The target is a rhodanese domain-containing protein from Pseudomonadota.

Target sequence: MNDTIEISASSAIELVKLDLACLIDIRQPFELEAEGTIANAISLPLFQLKKSLGHALNEEEQELLDADLPDPHDVQHFLQLINGLHYTKERILICVCNSGRRSLPATQLFRELGYQRVFSLRGGYRALT

Starting nanobody sequence: QVQLQESGGGLVQAGGSLRLSCAASERLDSNWLMGWYRQAPGKEREFVATIWYDGDALFADSVKGRFTISRDNAKNTVYLQMNSLKPEDTAVYYCAAINLTQEWLGAYWGQGTQVTVSS

In silico complex, binder last:
């Protein structure tokens, strides 16, 4: 069992190139519009994911969700994405937000869902650019 | 800087077995993922197997059930046991080591060892 929760950008890039890892972009829609998307990453906005799984949002999270752009995806879309992650359960999952702060609790959420090889990208999307 | 040295490749008849070894020049702690890739002539390098410090392993679908991987952390060595070999397994096999937390480098690679499976 590894105790490491964060992974460096250079290691993440290499693991993706080696077909060992998938990037999970947990940023909210407004962040994708403002800063751009990540090619070939799976988009799973964290606050929508938490709500779809029945998890409570704290006040700050709810305010960010309420101020966001309308999410065009319905619950079935998120359930299909979650099911797809289940099929990649043996692959390394790397959660990405803009700075690396939100991807830490996102990593914990995936570990609670049974994903053992999930990491938070140190420095977030900005470390990739 | 980590240096990786593969050994154990060679020529074997279909259905036979080989054991590859990869020794690292320095101690690789729990932040290191180790594994094996292979490249056949004219093809892209493809994943074979990886192993975590605690011995947990992941395999490509094409080798599941035929290959096993183990790690001797005291010797800084990883082993790939290849059984029931097929002509399709013919390739140069490369050892890889990836530090999960290092900021400046991706994977370290060995020089490769040839495995040839004759029909």
């Amino acid at each position: 069992m590894n105790d490491t929760i964060e992974i460096s950008a250079s290691s993440a890039i290499e693991l993706v190139k080696l077909d060992l890892a998938c990037l999970i972009d947990i940023r909210q829609p407004f962040e994708l519009e403002a800063e751009g998307t990540i090619a070939n990453a799976i988009s799973l906005p964290l606050f929508q994911l938490k709500k779809s799984l029945g998890h409570a949002l704290n006040e700050e999270e709810q305010e960010l969700l309420d101020a966001d752009l309308p999410d065009p995806h319905d619950v079935q879309h998120f359930l299909q994405l979650i099911n797809g992650l289940h099929y990649t359960k043996e692959r390394i999952l790397i959660c990405v937000c803009n700075s690396g702060r939100r991807s830490l609790p996102a990593t914990q959420l995936f570990r609670e869902l049974g994903y053992q090889r999930v990491f938070s990208l140190r420095g977030g999307y900005r470390a990739l650019t | 800087q980590v240096q990786l040295q593969e050994s154990g490749g060679g020529l074997v008849q279909a259905g036979g077995s080989l054991r590859l070894s990869c020794a690292a020049s320095e101690r690789l702690d729990s932040n290191w993922l180790m594994g094996w890739y292979r490249q056949a002539p004219g093809k892209e390098r493809e994943f074979v197997a990886t192993i975590w410090y605690d011995g947990d392993a992941l395999f490509a679908d094409s080798v599941k059930g035929r290959f096993t991987i183990s790690r001797d952390n005291a010797k800084n060595t990883v082993y790939l046991q290849m059984n029931s070999l097929k002509p399709e397994d013919t390739a140069v096999y490369y050892c890889a080591a990836i530090n999960l937390t290092q900021e400046w480098l991706g994977a370290y690679w060995g020089q490769g060892t040839q495995v040839t499976v004759s029909s």

All structures and effects described here were predicted by computation, and none was measured.

## Design 1: positions 52 and 102

Binding was evaluated for a nanobody with glutamate in place of Trp52 and leucine in place of Gln102, and the pair hurt predicted binding. Trp52 had rested against target Ile92, Arg117 and Phe119, while Gln102 had made backbone hydrogen bonds with target Ser8 and Ser10. The variant could not be placed reliably, perhaps because glutamate cannot cover a hydrophobic patch as an indole ring does.

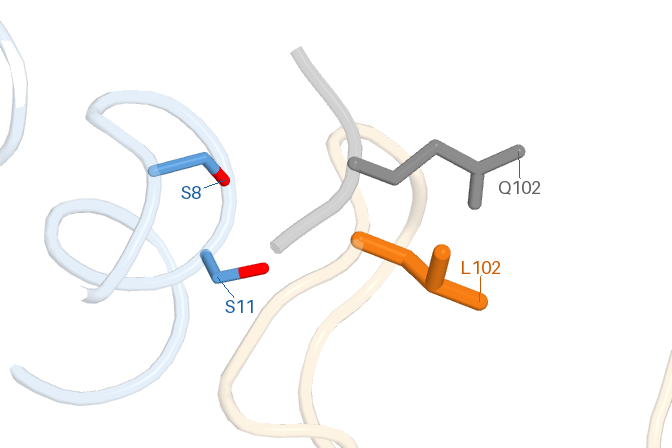
Leucine (orange) in place of Gln102 (gray) is shown beside target Ser8 and Ser11 (blue). These views use one predicted model apiece and draw its polar contacts as dashes; the text counts only contacts that most of the models share.

## Design 2: positions 30 and 104

Arginine in place of Ser30 and glutamate in place of Trp104 made the binder superior to the starting design in predicted binding, and this became the current lead. Ser30 had lacked a steady partner, and Arg30 only grazed target Asn2. Both residues at position 104 merely brushed target Ser10, so the contacts did not explain the gain.

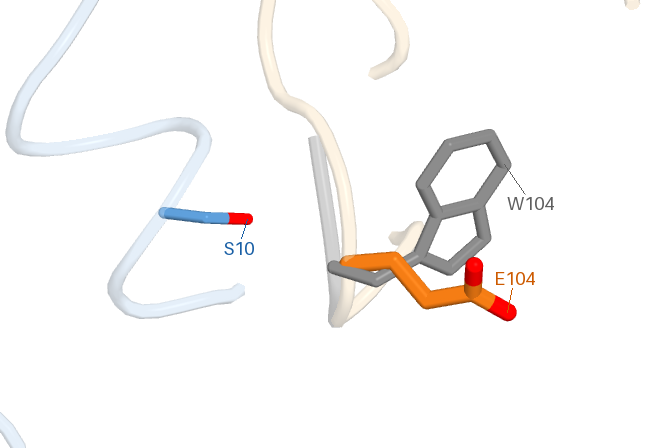
Glutamate in place of Trp104 is shown with target Ser10.

## Design 3: positions 33 and 56

With arginine in place of Leu33 and tyrosine in place of Asp56, the target was expected to be held far more weakly. No dependable complex emerged. Leu33 had bordered target Leu15, Leu20 and Ile92, probably a poor setting for a charge, and tyrosine could not reproduce the salt bridge from Asp56 to target Arg117.

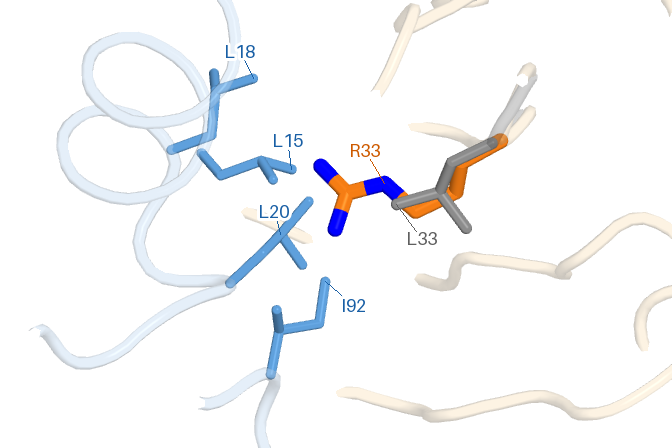
Arginine in place of Leu33 is overlaid on the earlier pose, near target Leu15, Leu18, Leu20 and Ile92.

## Design 4: positions 98 and 103

With methionine in place of Ile98 and serine in place of Glu103, the modelled grip loosened greatly, leaving the binder's position uncertain. Ile98 had fitted against target Leu15 and Leu18, and Glu103 had formed a salt bridge with target Arg122. Losing the branched side chain, the charge or both could have been responsible.

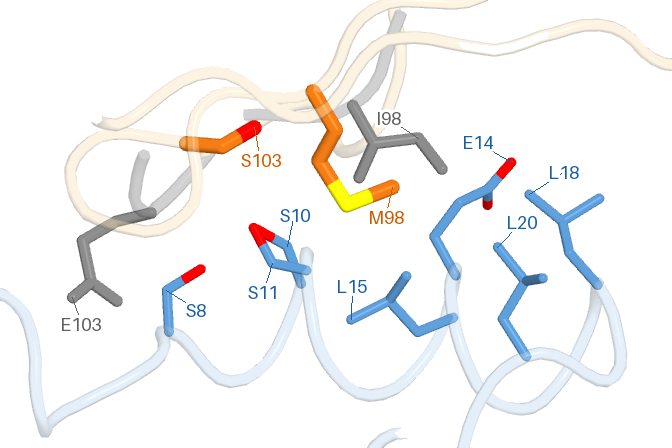
Serine in place of Glu103 and methionine in place of Ile98 appear with target residues including Ser10, Leu15 and Leu18.

## Design 5: positions 33 and 56

Against the current lead, isoleucine in place of Leu33 with serine in place of Asp56 was predicted to bind more strongly, and both mutations were carried forward. Ile33 stayed at the fringe of target Leu20 and Ile92, while Ser56 replaced the salt bridge to target Arg117 with a hydrogen bond. A charge at position 56 therefore seemed dispensable, although neither mutation could be credited alone.

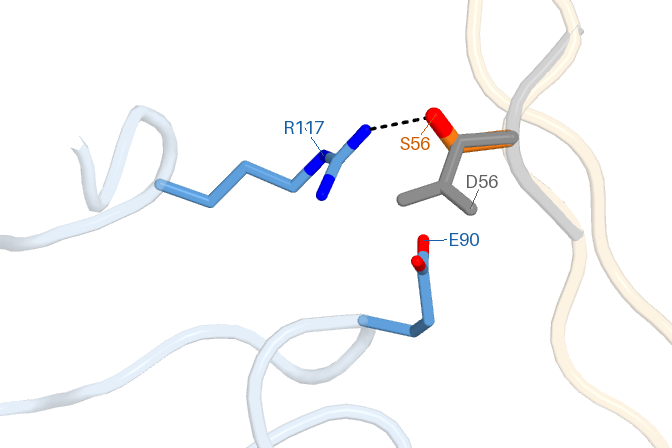
Serine in place of Asp56 is shown near target Glu90 and Arg117, with the old binder overlaid on the new pose.

## Design 6: positions 30 and 58

Serine in place of Arg30 and asparagine in place of Leu58 were evaluated together and badly hurt computed binding. Arg30 had leaned on target Met1, and Leu58 on target Glu90 and Arg91. Their replacements kept only faint contact with target Met1 and Arg91, a loss that apparently outweighed new packing between Ile98 and target Leu18.

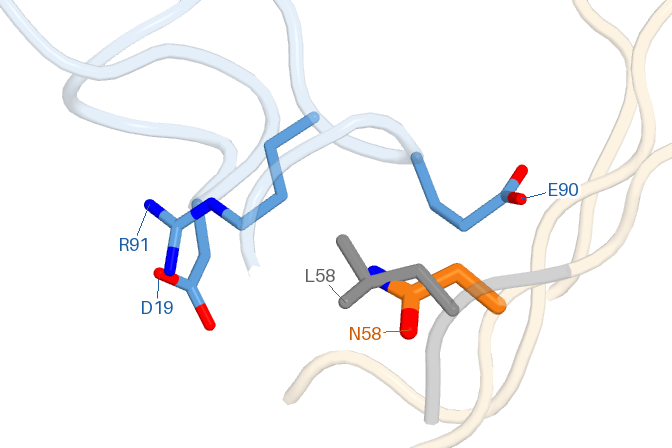
Asparagine in place of Leu58 is shown with target Asp19, Glu90 and Arg91.

## Design 7: positions 33, 52 and 56

Leucine in place of Ile33, tyrosine in place of Trp52 and phenylalanine in place of Ser56 made the binder far inferior to the current lead in predicted binding. It had no convincing placement. Tyrosine offers less surface than Trp52 had presented to target Ile92 and Arg117, and a phenyl ring cannot supply serine's hydrogen bond to that arginine, so both may have contributed.

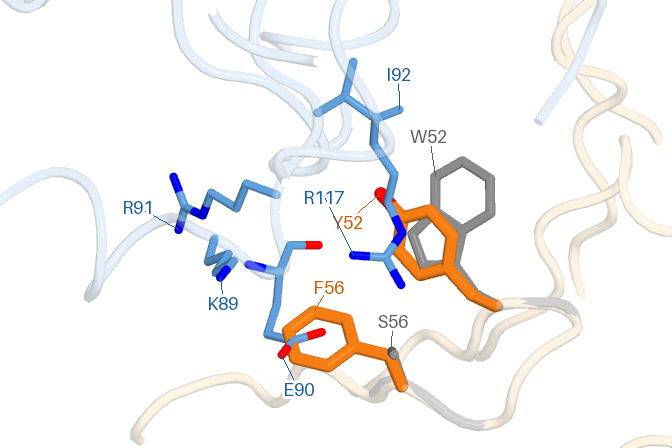
Tyrosine in place of Trp52 and phenylalanine in place of Ser56 are overlaid on the earlier pose, near target Glu90, Ile92 and Arg117.

## Design 8: positions 56, 100 and 105

With aspartate in place of Ser56 and phenylalanine in place of both Leu100 and Leu105, the target was expected to be held about equally tightly, and the current lead was kept. Asp56 restored the salt bridge to target Arg117. Phe100 retained target Leu15 and Ile92 and also reached target Met1, Ile7 and Phe119, while Phe105 covered the same helix residues as leucine. Both positions lost a backbone hydrogen bond, which may have offset the extra packing.

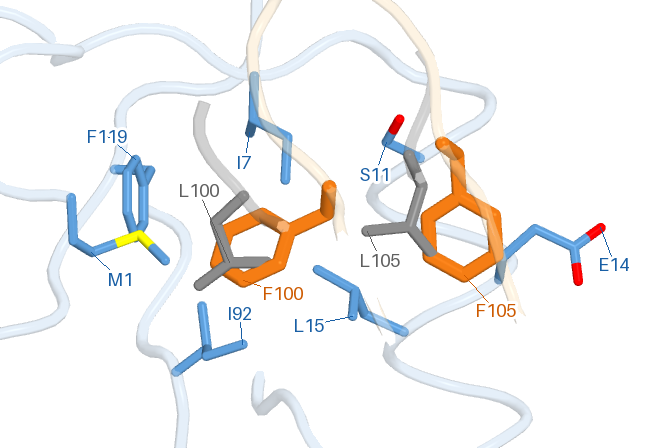
Phenylalanines in place of Leu100 and Leu105 appear with target residues including Ile7, Glu14, Leu15 and Phe119.

## Design 9: positions 33, 100 and 105

With alanine in place of Ile33, arginine in place of Leu100 and threonine in place of Leu105, the predicted grip loosened sharply. Both leucines had lain against target Leu15. The binder now sat differently, with Arg100 against target Tyr87 and the other two residues skimming target Asn83 and Gln76. This suggested that hydrophobic side chains had helped anchor it at the original site.

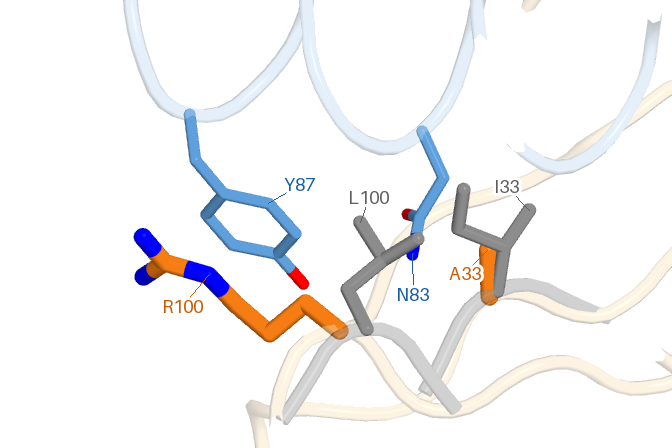
Arginine in place of Leu100 and alanine in place of Ile33 are shown near target Asn83 and Tyr87, with the old binder overlaid on the new pose.

## Design 10: positions 30 and 56

Compared with the current lead, serine in place of Arg30 with aspartate in place of Ser56 gave weaker computed binding. Position 30 traded packing against target Met1 for a backbone hydrogen bond with target Asn2, and Asp56 scarcely reached target Arg117. The binder shifted, gaining some contacts and losing others, so no single cause stood out.

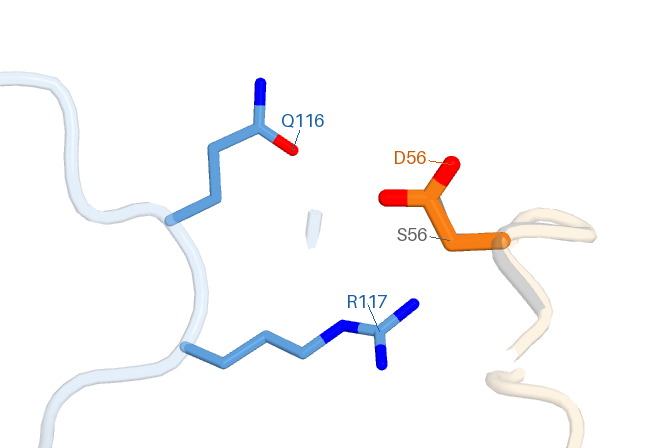
Aspartate in place of Ser56 is shown near target Gln116 and Arg117, with the old binder overlaid on the new pose.

## Design 11: positions 52 and 56

Binding was evaluated for arginine in place of Trp52 with aspartate in place of Ser56, which was predicted to hurt it severely. No reliable arrangement was found. The ring that had covered target Ile92 and Arg117 was gone, and a positive charge beside that arginine would plausibly be repelled.

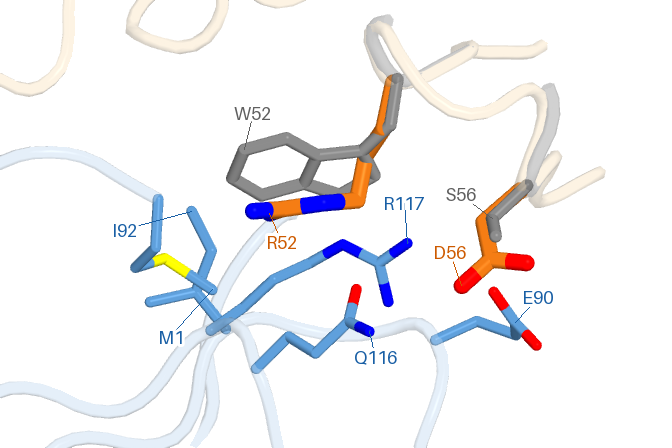
Arginine in place of Trp52 and aspartate in place of Ser56 are overlaid on the earlier pose, near target Ile92 and Arg117.

## Design 12: positions 30, 33 and 58

Serine in place of Arg30, leucine in place of Ile33 and asparagine in place of Leu58 made the binder superior in predicted binding, and it became the current lead. In a shifted pose, Ser30 met target Met1 and Asn58 met target Glu90. Asn31 gained a hydrogen bond to target Thr4, Phe47 reached target Leu20 and Trp52 reached target Phe119, although Leu100 left target Leu15 and Ile92.

This design differed from design 6 only at position 33. Leucine was thus favored over isoleucine alongside Ser30 and Asn58, possibly because its shape let neighboring residues settle differently, since its own contacts remained slight.

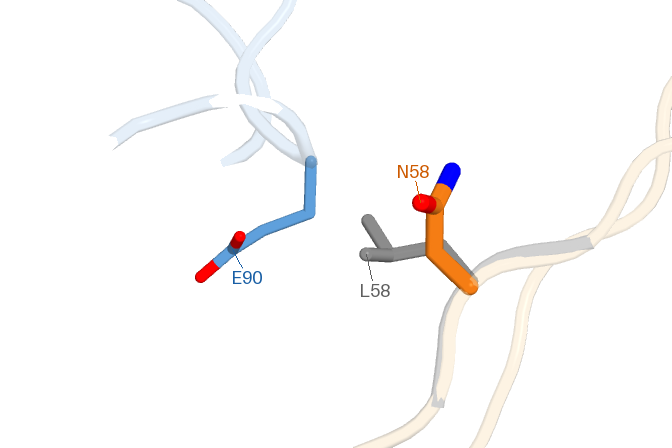
Asparagine in place of Leu58 is shown beside target Glu90, with the old binder overlaid on the new pose.

## Design 13: positions 30 and 104

With aspartate in place of Ser30 and glycine in place of Glu104, the target was expected to be held more weakly. The new residues made backbone hydrogen bonds with target Asn2 and Ser10, but packing was lost between position 30 and target Met1, and between Ile98 and target Glu14. Glycine may also have made the CDR3 loop more flexible.

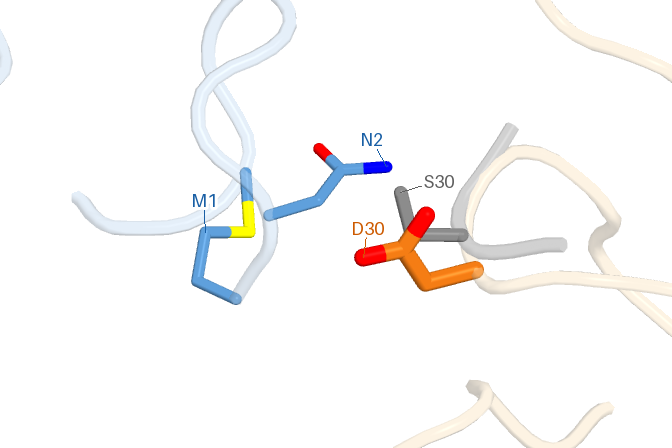
Aspartate in place of Ser30 is shown with target Met1 and Asn2.

## Design 14: positions 102 and 106

With histidine in place of Gln102 and aspartate in place of Gly106, the computed grip loosened greatly, and the complex was poorly defined. Gln102 had engaged target Ser8 and Ser11. Gly106 had lain just within reach of target Glu14, where aspartate could introduce both crowding and charge repulsion.

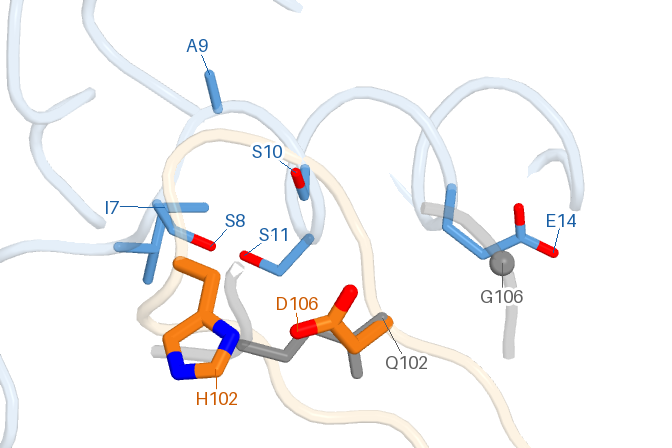
Histidine in place of Gln102 and aspartate in place of Gly106 are overlaid on the earlier pose, near target Ser8, Ser11 and Glu14.

## Design 15: positions 31 and 102

Relative to the current lead, threonine in place of Asn31 with arginine in place of Gln102 gave weaker predicted binding. Thr31 lost the hydrogen bond to target Thr4, perhaps through its shorter reach. Arg102 made backbone hydrogen bonds with target Ser8 and Ser10 but lacked glutamine's packing against target Ser11.

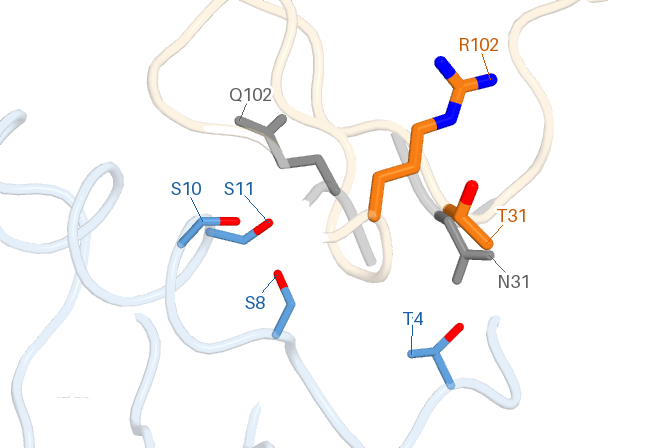
Arginine in place of Gln102 and threonine in place of Asn31 appear with target Thr4, Ser8, Ser10 and Ser11.

## Design 16: positions 53, 101 and 103

Tryptophan in place of Tyr53, glutamate in place of Thr101 and leucine in place of Glu103 together greatly hurt modelled binding. Tyr53 had made no steady contact, Thr101 had grazed target Ser8, and Glu103 had shared a backbone hydrogen bond with target Ser10. The fit of CDR3 may have been disturbed, but without a trustworthy structure the cause remained open.

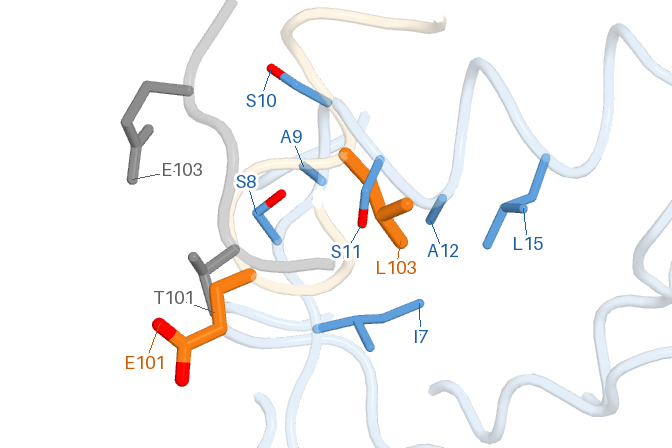
Leucine in place of Glu103 and glutamate in place of Thr101 are overlaid on the earlier pose, near target Ser8, Ser10 and Ser11.

## Design 17: positions 52, 56 and 105

Tyrosine in place of Trp52, glycine in place of Ser56 and asparagine in place of Leu105 left the binder far inferior to the current lead in predicted binding. Tyr52 kept target Ile92 and Arg117 but missed target Phe119. Gly56 lost the hydrogen bond to target Arg117, and Asn105 gave up leucine's packing against target Ser10 and Ile13. Any of these losses could have contributed.

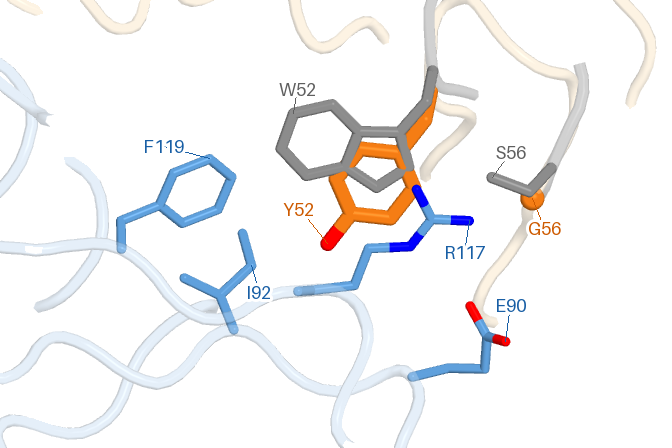
Tyrosine in place of Trp52 and glycine in place of Ser56 appear with target Glu90, Ile92, Arg117 and Phe119.

## What the predictions favored

Design 12 ranked highest, far above the start in predicted binding, with an interface modelled at moderate confidence. It carried serine in place of Asp56, asparagine in place of Leu58 and glutamate in place of Trp104.

Final sequence: QVQLQESGGGLVQAGGSLRLSCAASERLDSNWLMGWYRQAPGKEREFVATIWYDGSANFADSVKGRFTISRDNAKNTVYLQMNSLKPEDTAVYYCAAINLTQEELGAYWGQGTQVTVSS

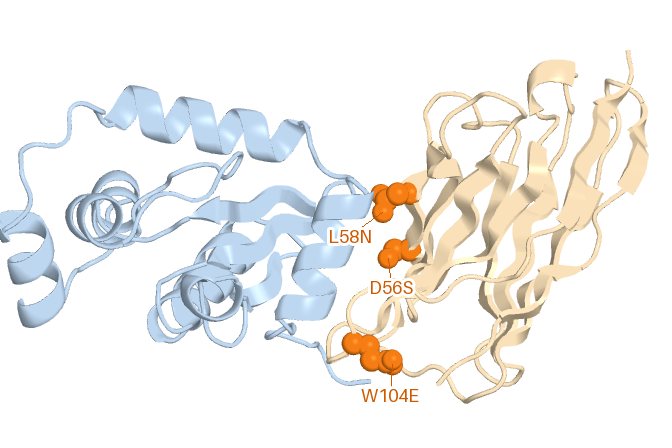
The final complex is shown with the target in pale blue, the binder in pale orange and the side chains that differ from the start as orange spheres.

The predictions favored tryptophan at binder position 52, spanning target Ile92, Arg117 and Phe119. Every design that replaced it fared worse, although each carried other mutations. They also favored hydrophobic CDR3 residues, with Ile98 and Leu105 along the target helix from Ser10 to Leu15, and Leu100 against target Ile7 and Phe119. Binder Tyr37, Phe47, Thr50 and Trp109 covered target Leu18 and Leu20 but were never varied.

Around this core, the preferred binder offered polar partners: Asn31 for target Thr4, Asp54 and Ser56 for target Arg117, and backbone hydrogen bonds linking Gln102 and Glu103 to target Ser8 and Ser10. Its Ser30 and Asn58 were favored with leucine, but not isoleucine, at position 33. The combinations to avoid were those that put charge at binder positions 33, 52, 100 or 106, an aromatic ring at 56, or a small polar residue at 105.